Redesigning a small helical binder for the flagellar protein FliT

FliT is a bacterial flagellar protein, known as a chaperone that helps with flagellum assembly. The binder here is a 73-residue miniprotein: two helices joined by an acidic loop. All structures and binding effects described are computed by a model, not measured in a lab.

Target, FliT: MDNKTYIHILTDTLIKKNNQLDKLLQITALQEQYINEPNLDMDKFEQTFAEKEEYIEQINLLDDGFEKIYLHIQDELSTKRIEHKEQIKTLQDLIRKITEKSTKLQAAELRNKNKMEAYFLNRKKEIKNFKLSSRTATNYYNSMRNQPIGESYFLDKKK

Starting binder: MKKKLSEDDADFAKKEFKKLQKKVKKYFEIMDDDDDDDDGEVLDLLIRFAFLEFRILRKLFKKKRKEVKEQLE

Predicted complex (target, then binder):
């Protein structure tokens, strides 16, 4: 494989990564829209995480392929910089766009995380209030029941 | 003790990402004012930053998805 073909593959890979980041930004904006709705549809919201995971995996594959090709051409780009000046500029511009989109995506993820935490905290309060009402009835029944269970092992433990 | 990543790990990843963002932003401002005599070094730095940035994002997303699954139980 000649050096021109390696550089073309690197360029194409960065273009594809840019496109996947655009899709991630769109899905993340859709998640923010769902979180802002009065009755969050948890099935649709959960489905967006599965879709985002697919795009993230595609980016992982693109990054792995990019690294392998870059190792083959890195010395050529370092020693023949002037010969490849325009192609290097194109790669730099594509990476700058990738960085900008990744920065925007992190900001959107933080906003969505904060809104999700607020939503789940409020939902937990609603469930607690429902359980208090239901516990009045359940505690009445449970005063007539045997205890169920001894020990459990913690899979995820906090202090 | 196998437990999910603590909030300290998320805070660390966020801080490291902000440091890298500042470094790349500074490099963009410096390099834009000159001929690109060091294009190879700038390219390599941009590549390393972009890969680290996405790795941090992936860890944050994985933690967020795990938290959502726990809330659904």
């Amino acid at each position: 494989m000649d050096n021109k073909t390696y550089i073309h593959i690197l360029t194409d890979t960065l273009i594809k990564k840019n496109n996947q980041l655009d899709k991630l930004l769109q899905i993340t904006a859709l998640q923010e829209q769902y979180i802002n709705e009065p009755n969050l549809d948890m099935d649709k919201f959960e489905q967006t995480f599965a879709e985002k995971e697919e795009y993230i995996e595609q980016i992982n594959l693109l990054d792995d392929g990019f690294e392998k090709i870059y190792l083959h051409i890195q010395d050529e780009l370092s020693t023949k910089r002037i010969e490849h000046k325009e192609q290097i500029k194109t790669l730099q511009d594509l990476i700058r766009k990738i960085t900008e989109k990744s920065t925007k995506l992190q900001a959107a993820e933080l906003r969505n995380k904060n809104k999700m935490e607020a939503y789940f905290l409020n939902r937990k309060k609603e469930i607690k209030n429902f359980k208090l009402s239901s516990r009045t009835a359940t505690n009445y029944y449970n005063s007539m029941r045997n205890q169920p269970i001894g020990e459990s092992y913690f899979l995820d433990k906090k202090k | 003790m196998k437990k999910k990543l603590s909030e300290d790990d998320a805070d660390f990843a966020k801080k490291e990402f902000k440091k890298l963002q500042k470094k790349v932003k500074k490099y963009f401002e410096i390099m834009d004012d000159d001929d690109d005599d060091d294009d190879g070094e700038v390219l390599d730095l941009l590549i390393r930053f972009a890969f680290l940035e996405f790795r941090i994002l992936r860890k944050l997303f994985k933690k967020k998805r795990k938290e959502v699954k726990e809330q659904l139980e």

The site is a broad surface formed by the target's helices. Greasy residues such as Leu24, Phe49, Ile56, Ile95 and Phe120 sit among charged ones, including Asp63, Glu67, Arg81 and Arg96. Binder helix 2 lies across much of it, while helix 1 and the loop add contacts around target Arg81, Gln92, Arg96 and Gln106. Each mutant below is compared with the template, the best design so far. Swaps are always in the binder.

1. The first mutant carries p.Leu43Ser, near the start of helix 2. It is predicted to bind more weakly, so the template stays. Leu43 packs against target Leu91 and Gln92, and the model finds no reliable placement for the serine. Serine is small and polar, so it probably fills this greasy spot poorly.

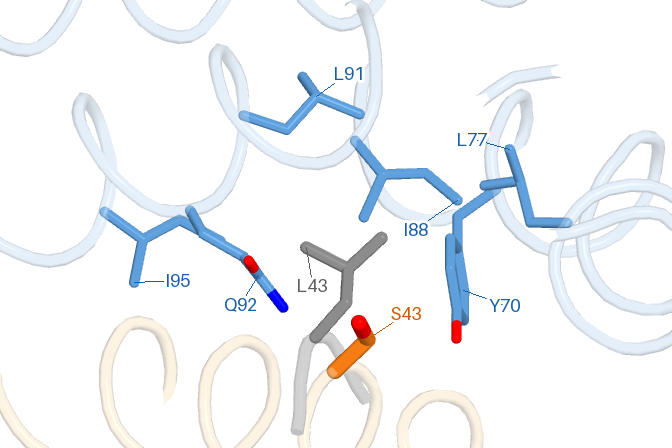
Close-up of p.Leu43Ser, with the old side chain gray, the new one orange, and target residues Tyr70, Leu77, Ile88, Leu91, Gln92 and Ile95 blue. Only one of the repeated predictions is pictured each time, with dashes for its possible hydrogen bonds; the description keeps to bonds found in a majority of the models.

2. Next comes p.Leu43Gln + p.Leu72His, at opposite ends of helix 2. Predicted binding is reduced, and the template is kept. Leu43 touches target Leu91 and Gln92, while Leu72 packs on target Met42 and Glu46. Neither new side chain is placed with confidence. Both swaps trade a greasy group for a polar one, a likely cost, though their shares can't be separated.

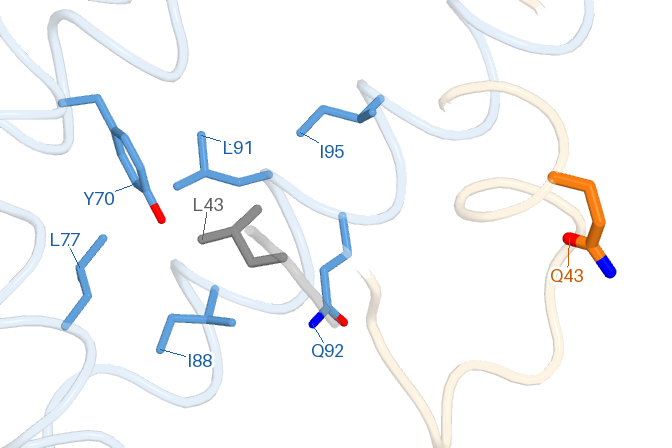
Close-up of p.Leu43Gln, laid onto the earlier design's pose, with target residues Tyr70, Leu77, Ile88, Leu91, Gln92 and Ile95.

3. This mutant has one swap, p.Leu46Tyr, in helix 2. It is predicted to bind more weakly than the template, which carries on. Leu46 rests on target Gln92 and Ile95; the tyrosine has no dependable position in the model. Its larger ring may simply be too big for the space leucine occupies.

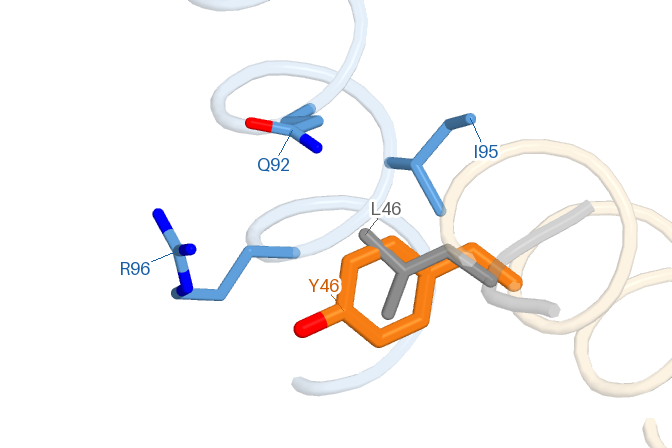
Close-up of p.Leu46Tyr, with target residues Gln92, Ile95 and Arg96.

4. Here the pair is p.Lys2Asn + p.Asp44Val. Predicted binding is reduced, and the template is unchanged. Lys2, in the flexible start of the chain, has no steady target contact. Asp44, in helix 2, hydrogen-bonds to target Tyr70 and Gln74. The valine's position is uncertain, but its side chain cannot form hydrogen bonds, which may explain part of the loss.

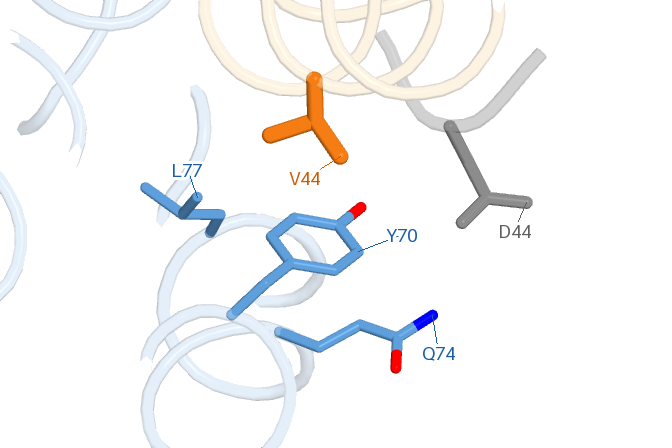
Close-up of p.Asp44Val, laid onto the earlier design's pose, with target residues Tyr70, Gln74 and Leu77.

5. Three helix 2 swaps arrive together: p.Phe54Tyr + p.Gln71Glu + p.Leu72Phe. The mutant is predicted to bind more weakly, so the template remains. Phe54 packs on target Ile56 and Ile59, Gln71 on target Phe120, and Leu72 on target Met42 and Glu46. None of the replacements is confidently placed. Added polarity at 54 and charge at 71 could both hurt beside greasy residues, but the trio can't be untangled.

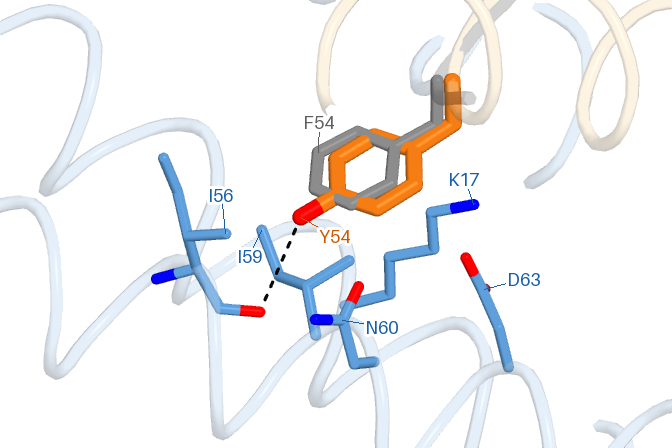
Close-up of p.Phe54Tyr, with target residues Lys17, Ile56, Ile59, Asn60 and Asp63.

6. Another helix 2 trio follows: p.Ile47Gln + p.Arg58Met + p.Glu70Asp. Predicted binding is reduced, and the template holds. Ile47 packs on target Phe66, Tyr70 and Ile95; Arg58 lies against target Ile56 and Asn60; Glu70 has no steady partner. The new contacts are unclear. Polar glutamine is probably a poor match for the greasy surroundings of 47, though the other swaps may contribute.

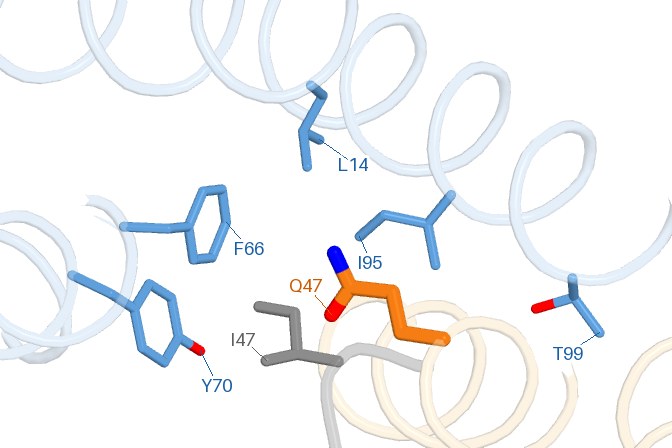
Close-up of p.Ile47Gln, laid onto the earlier design's pose, with target residues Leu14, Phe66, Tyr70, Ile95 and Thr99.

7. The swaps now are p.Asp39Glu in the loop + p.Ile56Pro in helix 2. This mutant is predicted to bind more weakly, leaving the template in place. The backbone of Asp39 hydrogen-bonds to target Gln92, while Ile56 only grazes target Gln106. Neither replacement settles into a trusted position. Proline tends to disrupt helices, so it is the likelier culprit, but this pairing can't prove it.

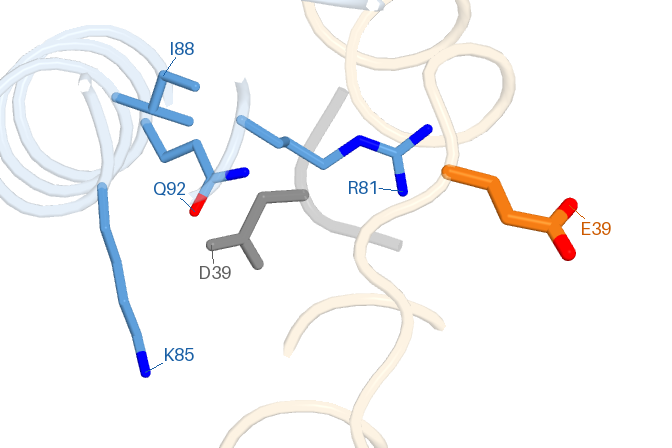
Close-up of p.Asp39Glu, laid onto the earlier design's pose, with target residues Arg81, Lys85, Ile88 and Gln92.

8. A single swap, p.Phe51Arg, changes the middle of helix 2. Predicted binding is reduced, and the template stays. Phe51 packs on target Asp63, Phe66 and Glu67. Two acidic neighbors might seem to welcome arginine, yet the model doesn't place it confidently. The loss of a greasy side chain next to target Phe66 may outweigh any gain in charge pairing.

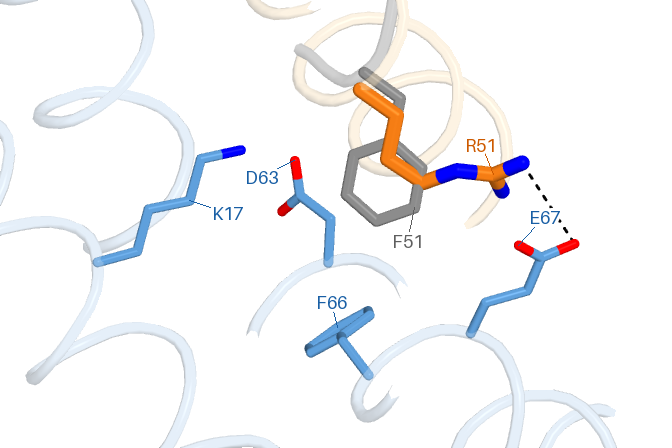
Close-up of p.Phe51Arg, with target residues Lys17, Asp63, Phe66 and Glu67.

9. One swap falls in each helix: p.Phe17Met + p.Leu43Gly. The mutant is predicted to bind more weakly than the template, which is retained. Phe17 packs on target Gln106, and Leu43 on target Leu91 and Gln92. The model is unsure of both new residues. Glycine has no side chain to cover the greasy surface, a probable but not isolated cause.

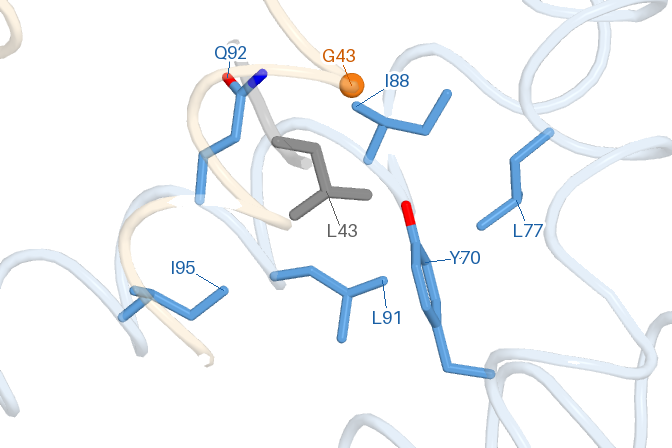
Close-up of p.Leu43Gly, laid onto the earlier design's pose, with target residues Tyr70, Leu77, Ile88, Leu91, Gln92 and Ile95.

10. In helix 2, p.Leu43Lys is joined by p.Phe61Leu. Predicted binding is reduced; the template continues. Leu43 covers target Leu91 and Gln92, and Phe61 packs among target Phe49, Lys52, Glu53 and Ile56. Again there is no firm placement for either replacement. A charge at 43 and a smaller side chain at 61 are both plausible costs.

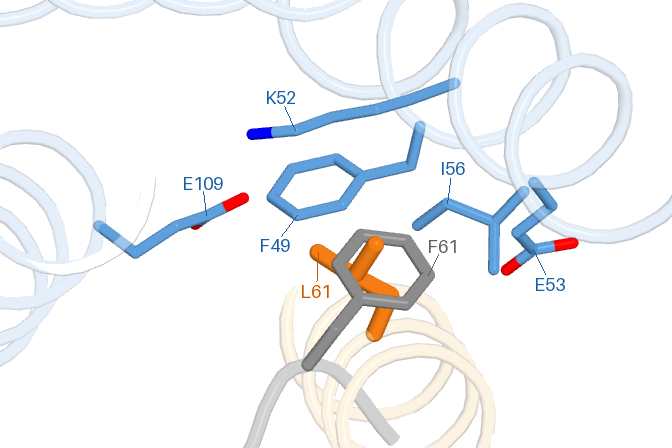
Close-up of p.Phe61Leu, with target residues Phe49, Lys52, Glu53, Ile56 and Glu109.

11. Position 51 returns, now as p.Phe51Ile alone. The mutant is predicted to bind far more tightly and becomes the new template. Isoleucine keeps the packing on target Asp63 and Glu67 but loses target Phe66. Elsewhere, binder Phe28 gains target Ile95 and Met31 gains target Gln92, while Val68 loses target Met116. These mixed changes don't explain so large a gain; a side chain that is still greasy but less bulky may fit better.

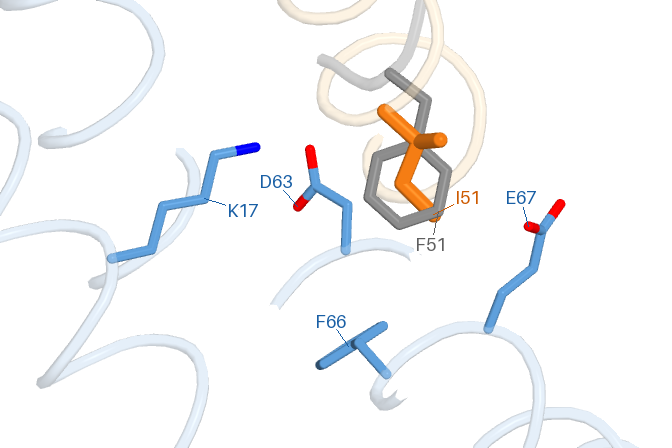
Close-up of p.Phe51Ile, with target residues Lys17, Asp63, Phe66 and Glu67.

12. Three phenylalanines enter helix 2: p.Leu43Phe + p.Ala50Phe + p.Glu67Phe. Predicted binding is improved, and this mutant becomes the template. Leu43 packs on target Ile88 and Leu91; Phe43 reaches target Tyr70, Arg81, Ile88 and Gln92. Ala50 offers only a backbone hydrogen bond to target Lys17, whereas Phe50 packs on target Leu14, Lys17, Ile95 and Ile98. Glu67 has no steady contact, but Phe67 meets target Glu117 and Phe120. The added greasy surface probably helps, with credit shared among the three.

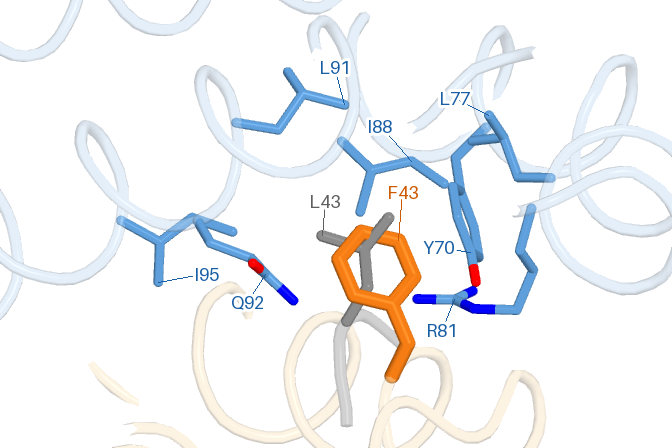
Close-up of p.Leu43Phe, with target residues Tyr70, Leu77, Arg81, Ile88, Leu91, Gln92 and Ile95.

13. The lone swap is p.Phe54Glu, in helix 2. This mutant is predicted to bind far more weakly, so the template is kept. Phe54 packs on target Leu24, Ile56 and Ile59, and the glutamate has no convincing position. A negative charge is likely a bad substitute for an aromatic ring among three greasy residues.

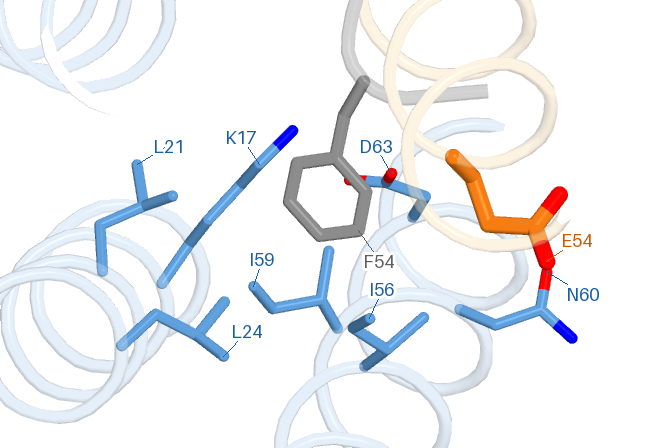
Close-up of p.Phe54Glu, with target residues Lys17, Leu21, Leu24, Ile56, Ile59, Asn60 and Asp63.

14. The next pair is p.Lys3Ile, near the start of the chain, + p.Met31Leu, in helix 1. Predicted binding is improved, and the mutant takes over as template. Lys3 brushes target Leu121, and Ile3 has no steady contact. Met31 has none either, but Leu31 packs on target Gln92. That new contact may help, although the pair was not split.

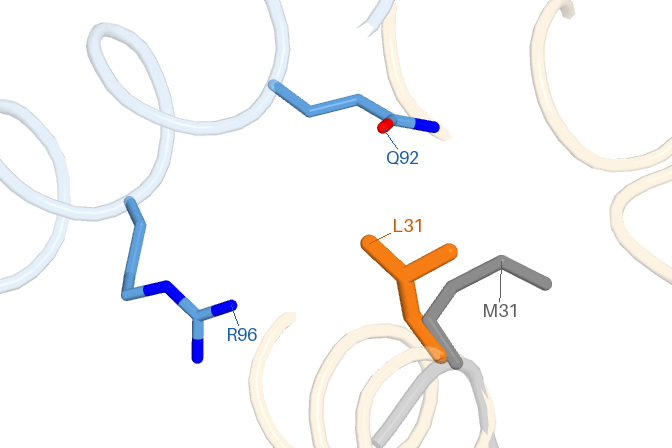
Close-up of p.Met31Leu, with target residues Gln92 and Arg96.

15. Two acids change length: p.Asp38Glu in the loop + p.Glu41Asp at the start of helix 2. Predicted binding is essentially unchanged, and the template stays. Asp38 has a salt bridge and a backbone hydrogen bond to target Arg81, plus a hydrogen bond to target Gln92; Glu41 barely reaches target Ser78. Both replacements lack steady contacts. The contacts alone would suggest a loss, so they may count for little here.

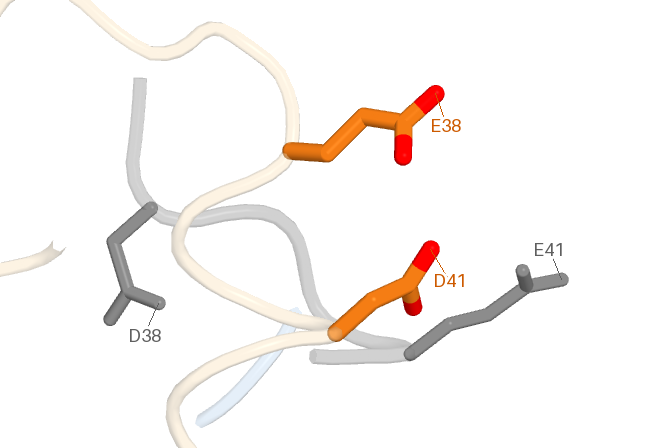
Close-up of p.Asp38Glu + p.Glu41Asp, with the old binder laid onto the new pose and no target residue close enough to draw.

16. This mutant combines p.Tyr27Glu in helix 1 + p.Ile47Val in helix 2. It is predicted to bind far more weakly, and the template remains. Tyr27 hydrogen-bonds to target Gln92, but Glu27 has no steady contact. Val47 keeps target Tyr70 and loses target Phe66. Binder Phe28 and Leu31 also lose target Gln92. Losing the tyrosine ring and trimming 47 may both matter.

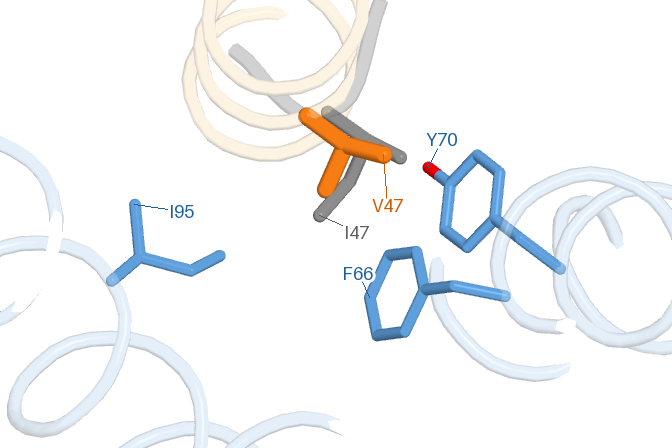
Close-up of p.Ile47Val, with target residues Phe66, Tyr70 and Ile95.

17. The loop is revisited with p.Asp38Asn alone. Predicted binding is about the same, so the template is retained. Asp38's links to target Arg81 and Gln92 disappear, and Asn38 finds no steady partner. Asp39 now packs on target Arg81 and Phe43 on target Leu77, which may partly compensate for the lost charge pairing.

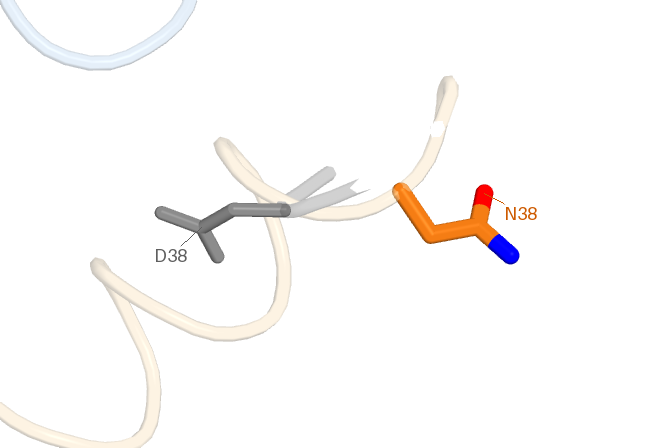
Close-up of p.Asp38Asn, with the old binder laid onto the new pose and no target residue close enough to draw.

18. The swaps are p.Gln21Ala in helix 1 + p.Phe43Tyr + p.Glu53Met in helix 2. Predicted binding is reduced by a wide margin, and the template stands. Gln21 hydrogen-bonds to target Thr103, which Ala21 barely meets. Tyr43 gains target Tyr70 but loses target Arg81 and Ile88. Met53 still packs on target Thr99, without Glu53's hydrogen bond. Lost polar pairing is a likely factor, but the shares are unknown.

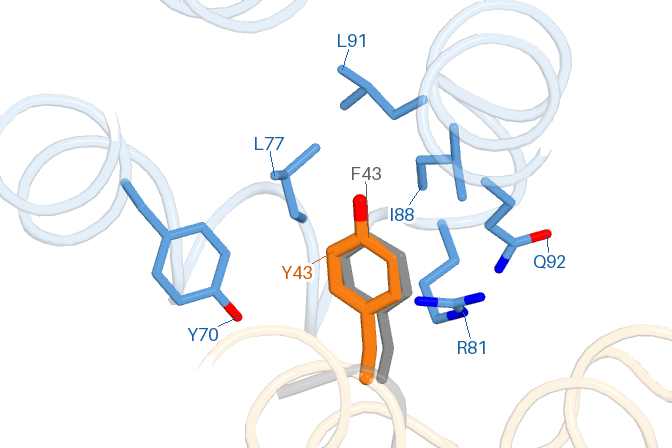
Close-up of p.Phe43Tyr, with target residues Tyr70, Leu77, Arg81, Ile88, Leu91 and Gln92.

The overall best is the mutant from paragraph 14, predicted to bind far more tightly than the start. It carries p.Lys3Ile + p.Met31Leu + p.Leu43Phe + p.Ala50Phe + p.Phe51Ile + p.Glu67Phe.

Final binder: MKIKLSEDDADFAKKEFKKLQKKVKKYFEILDDDDDDDDGEVFDLLIRFFILEFRILRKLFKKKRKFVKEQLE

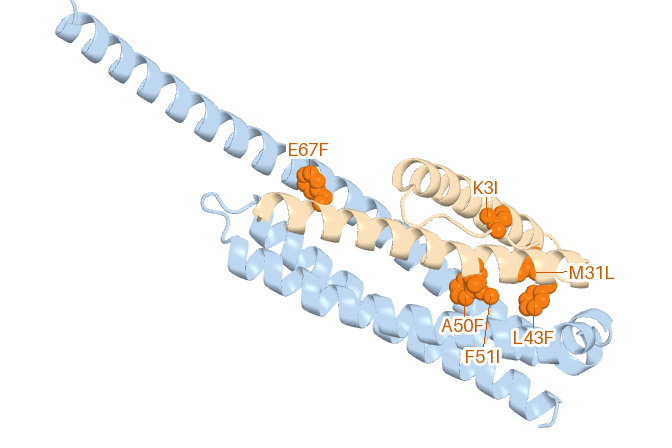
The whole final complex, with the target pale blue, the binder pale orange, and the side chains that differ from the start as orange spheres.

What does this target want from a binder? The predictions favor a greasy helix 2. Position 51 gives the clearest lesson: isoleucine beats phenylalanine, and arginine does worse. Position 54 favors phenylalanine and strongly disfavors glutamate. Leucine suits 46 better than tyrosine. At 43, serine alone is worse than leucine, and phenylalanine appears in the best design, though only tested alongside Phe50 and Phe67. Isoleucine at 47 and phenylalanine at 61 look worth keeping, but their replacements came with other swaps.

Polar contacts seem to have their place at the edges: Tyr27 with target Gln92, Gln21 with target Thr103, Asp44 with target Tyr70 and Gln74, and Glu53 with target Thr99. Each was changed only in company, so their individual value is unsettled. Position 38 is more forgiving, despite its modelled contacts with target Arg81. The predictions advise against placing polar or charged side chains in the greasy stretch of helix 2, and suggest caution with proline there.